# Varying a nanobody against a cupin domain

The target was a Cupin type-2 domain-containing protein.

Target sequence: MQIDPRTPTTKNPPEQFTGDVWLDPIASPRDEGQRMIVAKVRFAPGARTAWHSHALGQTLHITQGVAWVQPRGQEKVEATAGQTLYCPPGEEHWHGATPDSFMEHIAMLDAADDPATTTTWLEHVNDEDYRAVLRPPG

Starting nanobody, numbered sequentially along the chain: QLQLVESGGGLVQAGGSMRLSCAASGTIFQYALGWHRQAPGKQRELVAKIYAGYTTIDDSVKGRFTISRDNTKNTVYLQMNSLKVEDTAVYYCAALPIFYSITYYWGQGTQVTVSS

Backbone model:
């Protein structure tokens, strides 16, 4: 057993994100057979990912604030602290904070055999689509 | 920002051996690490990659090249044996942050020239 050294918080790149987003790694594969990737990700108000998919899926657990999440071709939904979201392998989606508050989540996913193919990044989410009101009936 | 500096390149006769080193400016265990090469007039190609306990070696150099890492020194190595003229290229160290999977950090490159 070992205690890992502290890792500096990194700022996520503008090629894959709109607005300010920070990442703190929690777990990475260390030995043969391990695939687990875990990070804490914090979004400033208005910040969000580009559209993307994960080869082996992604689980998000919201720890602070309110997340907006949208699978491609479906309605935007909200998730709040304590809720867990599952994005199946290959499903394109985006997620981020609301315009009014910070959001923080734990991201959990498996690395693909080729780590470069773990995530496929697509286009940015423009302001009009980000702010679109999508409401469930009723 | 992670910075990578290669060393160990130079001139070597065919059949000889050479070891490349890549020193990183920070902790490397959270990256997929590798060596790529670019021969004149060709595209950069993957030579070898190491991630956790797994290694991947390109078929063209399998059995001749070995990749390894020393996490305490934040250093990645490429051991090249049985060198051929065709191995002549600029060799680049690369690190891929696993959490976003798109943008590599690259070293400056080190020239390897194999003479007949």
């Amino acid at each position: 057993m070992q205690i890992d050294p502290r890792t500096p918080t990194t700022k996520n790149p503008p090629e894959q994100f709109t607005g300010d987003v920070w990442l703190d790694p929690i777990a990475s594969p260390r030995d043969e057979g391990q695939r687990m990737i875990v990070a804490k990700v914090r979004f400033a108000p208005g910040a969000r990912t580009a559209w993307h998919s994960h080869a082996l899926g992604q689980t998000l657990h919201i720890t602070q604030g309110v997340a907006w999440v949208q699978p491609r071709g479906q309605e935007k939904v909200e998730a709040t602290a304590g809720q867990t979201l599952y994005c199946p392998p290959g499903e394109e989606h985006w997620h981020g904070a609301t315009p009014d508050s910070f959001m923080e989540h734990i991201a959990m996913l498996d690395a693909a055999d080729d780590p470069a193919t773990t995530t496929t990044w697509l286009e940015h989410v423009n302001d009009e689509d980000y702010r679109a009101v999508l409401r469930p009936p009723g | 920002q992670l910075q990578l500096v290669e060393s160990g390149g130079g001139l070597v006769q065919a059949g000889g051996s050479m070891r490349l080193s890549c020193a990183a400016s920070g902790t490397i265990f959270q990256y997929a690490l590798g060596w790529h090469r670019q021969a004149p007039g060709k595209q950069r190609e993957l030579v070898a990659k190491i991630y956790a306990g797994y290694t991947t070696i390109d078929d063209s150099v399998k059995g001749r090249f070995t990749i390894s890492r020393d996490n305490t020194k934040n250093t990645v190595y490429l051991q090249m044996n049985s060198l051929k003229v065709e191995d002549t290229a600029v060799y680049y160290c690369a690190a891929l942050p696993i959490f976003y999977s798109i943008t590599y950090y690259w070293g400056q490159g080190t020239q390897v020239t194999v003479s007949s």

All structures and effects described here are computed predictions, and none has been checked in the laboratory.

## 1. Y54R

The replacement Y54R, in the nanobody's CDR2, was predicted to improve binding. Tyrosine had rested against target E32 and G33, hydrogen bonding to the G33 backbone. Arginine kept the E32 contact and formed a salt bridge with target D113, which apparently outweighed the nearby positive charge of target R35. The replacement was carried forward.

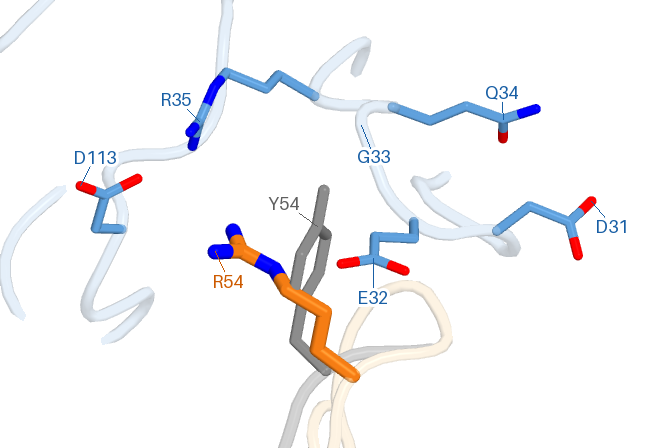
Y54R near target E32, G33, R35 and D113, with the old side chain gray, the new one orange and target residues blue. The close-ups each come from a single predicted structure, whose polar contacts are dashed; the text follows the consensus of the predictions, so the two can differ.

## 2. Q30H and Y51F

With Q30H in CDR1 and Y51F in CDR2, predicted affinity was much higher. Histidine preserved glutamine's contact with target P25 and added a hydrogen bond to S28. Phenylalanine touched the same nonpolar target residues as tyrosine: P29, A111 and P115. Elsewhere, nanobody F29 reached target D4, while nanobody K49 lost its salt bridge to D114. Both replacements were kept, and neither can be credited alone.

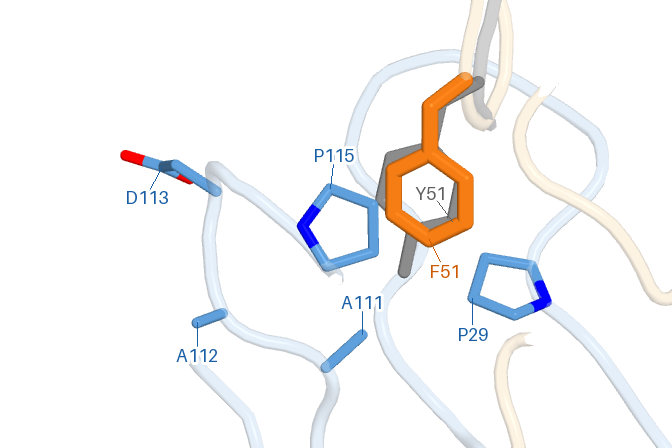
Y51F with target P29, A111 and P115.

## 3. F99Y

In CDR3, F99Y was predicted to be neutral. The ring still lay against target strand residues L23, P25, I37 and A39, and its new hydroxyl hydrogen bonded to S28 and the backbone of A27 and V38. Those bonds may only have repaid the cost of taking the hydroxyl out of water. Phenylalanine stayed.

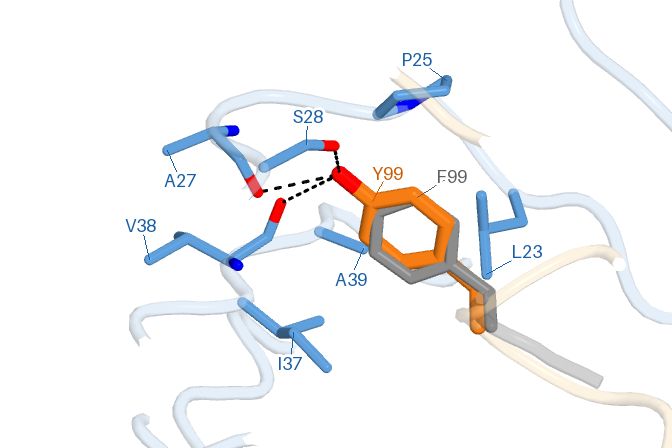
F99Y among target L23, P25, A27, S28 and I37 to A39.

## 4. F51L and Y100N

A variant pairing F51L with Y100N in CDR3 underperformed the best design so far in silico. Leucine held on to target P115 but lost P29 and A111. Asparagine gave up tyrosine's contacts with target N12 and P13 and only grazed F17, L23 and W121. Either loss of an aromatic ring could have been responsible, and both replacements were dropped.

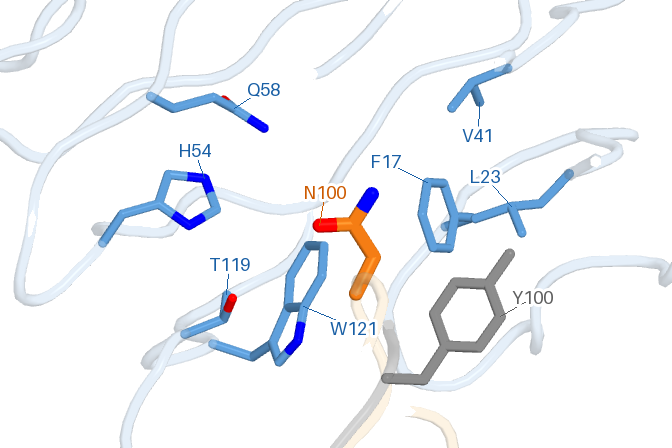
Y100N with target F17, L23 and W121.

## 5. A32I

Predicted affinity was essentially unchanged by A32I in CDR1. The larger side chain touched target A116 as well as P115, but nanobody L96 lost A116 and nanobody F51 lost A111. The added bulk seemed to redistribute contacts more than extend them, and it was not kept.

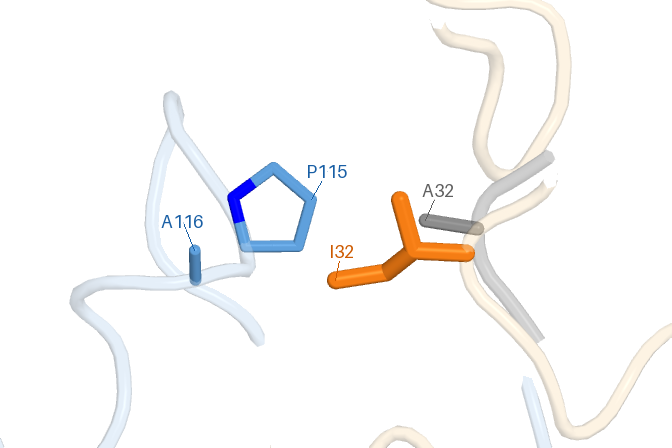
A32I beside target P115 and A116.

## 6. F99A

F99A was also predicted to be neutral. Alanine lost target P25 and only brushed L23, I37 and A39. Meanwhile, nanobody H30 gained contacts with target T7, A27 and S28, perhaps compensating for the missing ring. The best design so far stayed as it was.

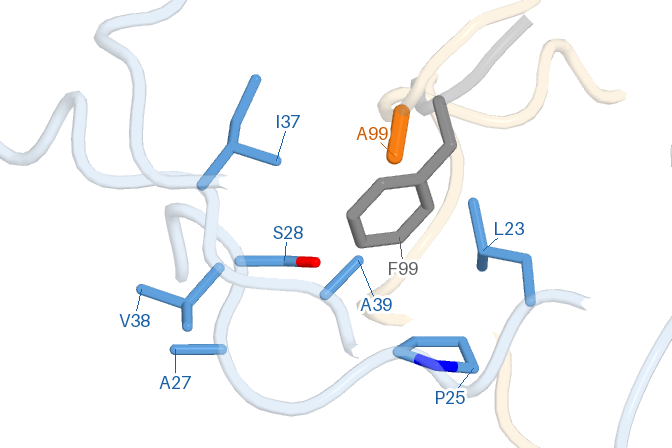
F99A with target L23, P25, I37 and A39.

## 7. G53Y

The CDR2 replacement G53Y was expected to reduce affinity. Glycine had scarcely met the target, whereas tyrosine contacted D31 and E32 and hydrogen bonded to the G33 backbone. However, nanobody A52 lost its backbone hydrogen bond with target E32, and nanobody R54 lost contact with the same residue. A large side chain probably disturbed how the loop sat, and glycine was retained.

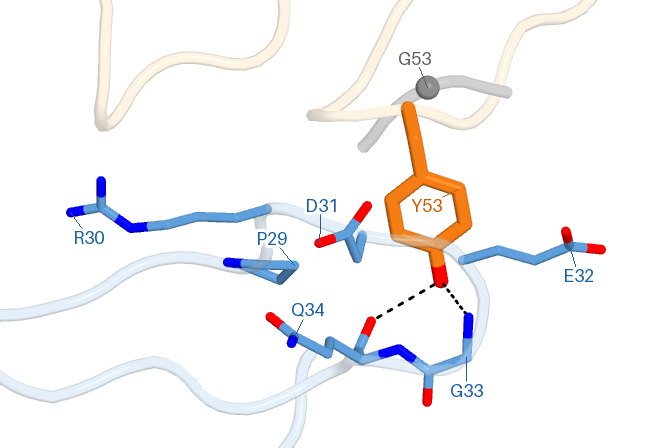
G53Y along the target loop from P29 to Q34.

## 8. F51M

F51M was predicted to be deleterious and was discarded. Like leucine before it, methionine reached target P115 but neither P29 nor A111. This suggests that a hydrophobic chain was not enough, and that a broad, flat ring was better able to span these loop and helix residues. The return of the salt bridge from nanobody K49 to target D114 did not make up the difference.

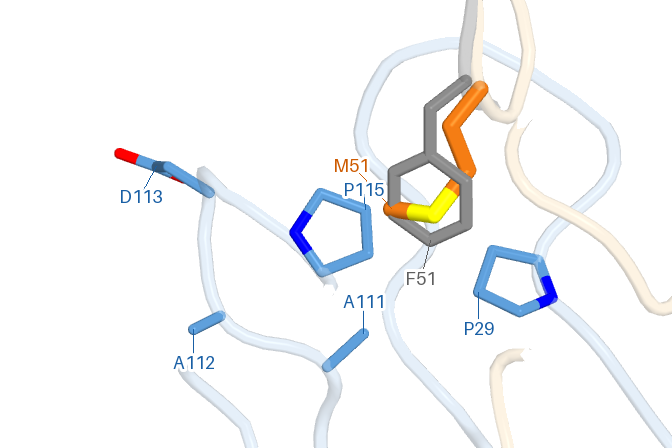
F51M near target P29, A111 and P115.

## 9. Y100I

The Y100I variant roughly matched the best design so far in silico. Isoleucine kept target N12 and P13, exchanged L23 for F17, and made a backbone hydrogen bond to W121. The trade appeared even, and tyrosine stayed.

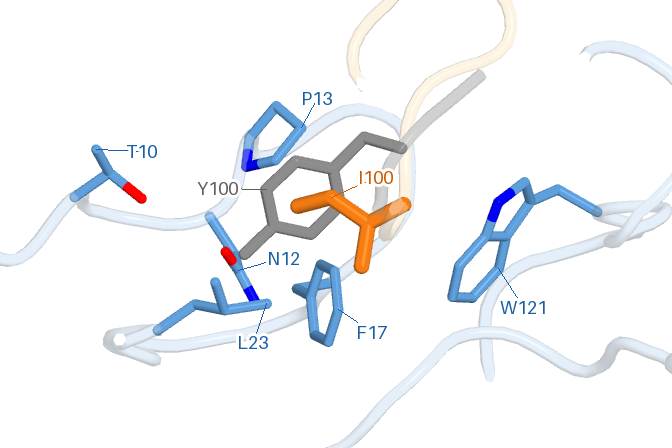
Y100I with target N12, P13, F17, L23 and W121.

## 10. Y100S

At the same position, Y100S had little effect on predicted affinity and was not adopted. Serine lost the contacts with target N12, P13 and L23 but formed a backbone hydrogen bond to Q16. At this stage, the tyrosine ring seemed dispensable.

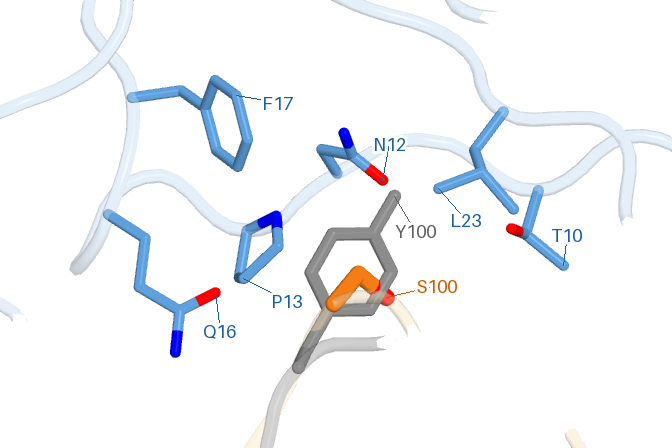
Y100S near target N12, P13, Q16 and L23.

## 11. I98V and Y100F

Together, the CDR3 replacements I98V and Y100F were predicted to be neutral. The shorter valine drew back from target S28 and I37, while phenylalanine preserved tyrosine's contacts with N12, P13 and L23. New contacts from nanobody H30 to target A27 and S28 may have offset the loss. Neither replacement was carried forward.

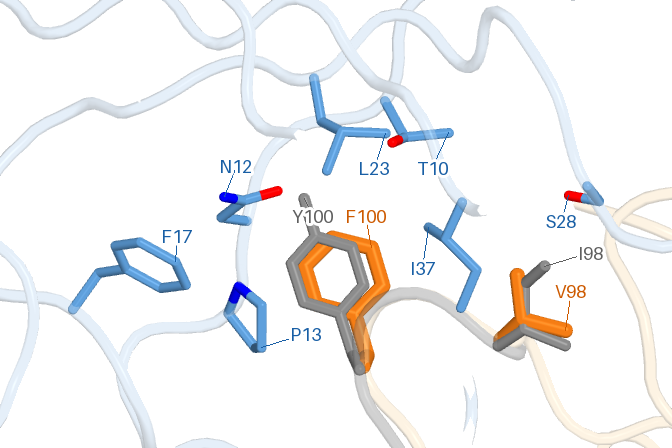
I98V and Y100F with target N12, P13, L23, S28 and I37.

## 12. F99L

F99L was expected to enhance affinity and became part of the best design so far. Leucine stayed against target L23 and A39 but let go of P25 and I37, and nanobody H30 gained target T7, A27 and S28. The neutral F99A variant had shown the same gains at H30. Leucine was plausibly small enough to let CDR1 settle closer, yet large enough to keep hydrophobic contacts that alanine could not.

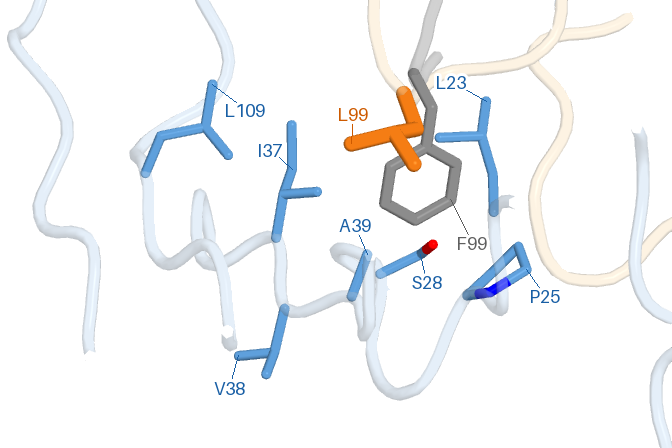
F99L among target L23, P25, I37 and A39.

## 13. F29I

In CDR1, F29I was predicted to be beneficial and was kept. Isoleucine retained the contact with target D4 and lost the one with R30, while neighboring nanobody H30 picked up target I26. A smaller side chain may have helped the loop fit, although these modest changes do not clearly explain the gain.

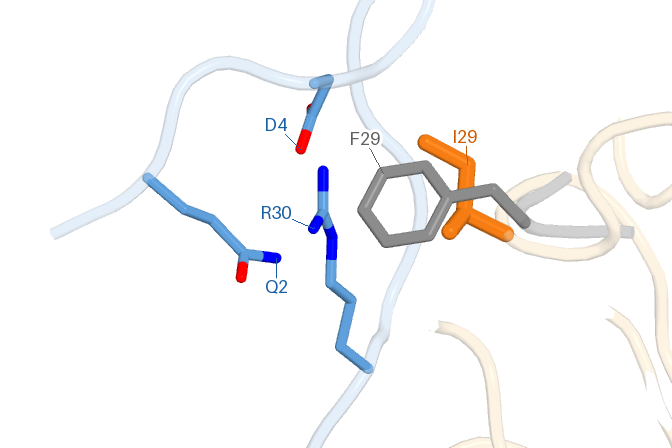
F29I beside target Q2, D4 and R30.

## 14. Y100H

Y100H was predicted to impair binding. In the best design so far, tyrosine now sat differently: it lay against target L23, H54 and W121, hydrogen bonded to Q58, and made backbone hydrogen bonds to Q16 and W121. Histidine touched target F17, L23 and W121 but lost H54 and those hydrogen bonds. It was probably too short to reach as deeply, and tyrosine remained.

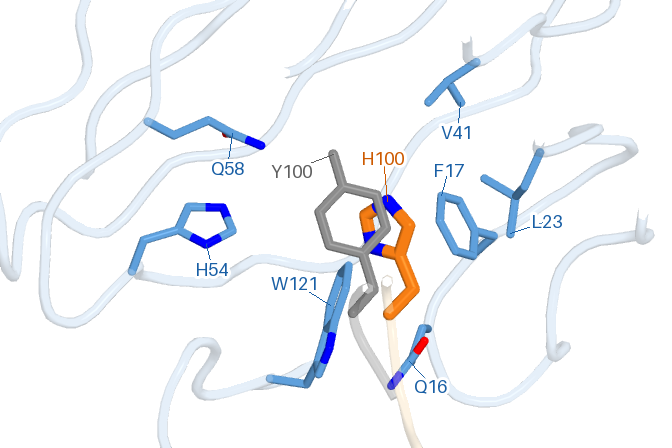
Y100H with target Q16, F17, L23, H54, Q58 and W121.

## 15. L96Y and Y100F

Predicted affinity was lower with L96Y and Y100F, both in CDR3. Tyrosine at position 96 contacted target P115 and A116, just as leucine had. Phenylalanine at position 100 lost target H54 and the hydrogen bonds to Q16, Q58 and W121, and nanobody H30 lost its hydrogen bond to target T7. The missing hydroxyl is a plausible cause, but extra bulk at position 96 could also have mattered. Both replacements were dropped.

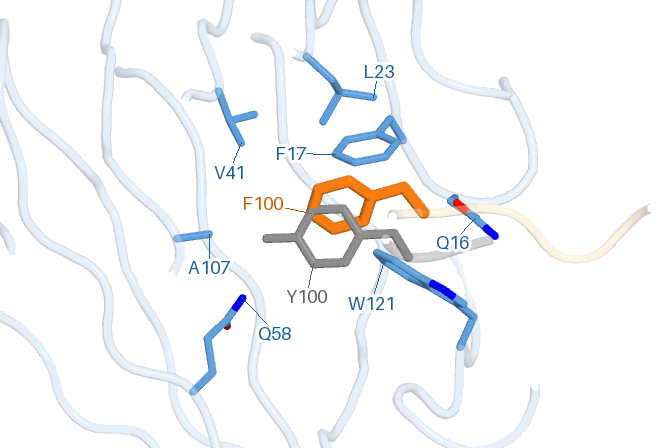
Y100F near target Q16, F17, L23, Q58 and W121.

## The overall best design

Variant 13, carrying F29I, Q30H, Y51F, Y54R and F99L, was the best overall. It far outperformed the starting nanobody in silico, and its interface was predicted with confidence.

Final sequence: QLQLVESGGGLVQAGGSMRLSCAASGTIIHYALGWHRQAPGKQRELVAKIFAGRTTIDDSVKGRFTISRDNTKNTVYLQMNSLKVEDTAVYYCAALPILYSITYYWGQGTQVTVSS

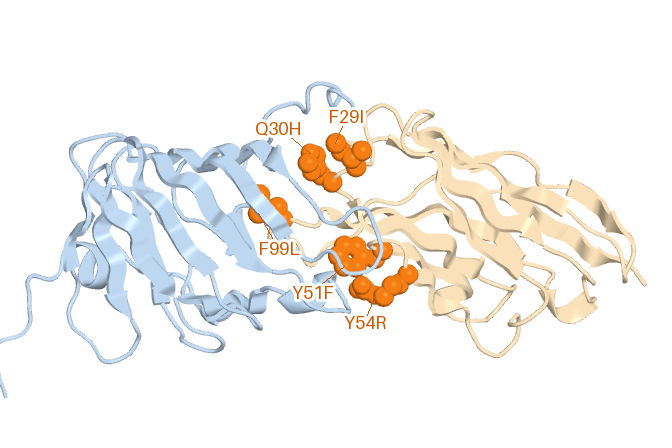
The final complex, with the target pale blue, the nanobody pale orange and side chains that differ from the start as orange spheres.

## What this target wants from a binder

In CDR1, the predictions favored isoleucine over phenylalanine at position 29, beside target D4. Histidine at 30 lay along target P25 to S28 and hydrogen bonded to T7 and S28, although its benefit was never isolated.

In CDR2, they favored an aromatic ring at 51 to span target P29, A111 and P115, and arginine at 54 to pair with D113. Glycine at 53 appeared to help preserve the backbone bond between nanobody A52 and target E32.

In CDR3, nonpolar L96 covered target P115 and A116, and I98 met P29 and I37. Position 99 did best with a medium-sized hydrophobic side chain against target L23 and A39. Position 100 tolerated several residues early on, but tyrosine was favored once it reached target H54 and Q58.

The predictions argued against a flexible nonaromatic chain at 51, a bulky ring at 53 and histidine at 100. Extra contacts alone were a poor guide: neither the added hydrogen bonds from position 99 nor the restored salt bridge from nanobody K49 came with higher predicted affinity.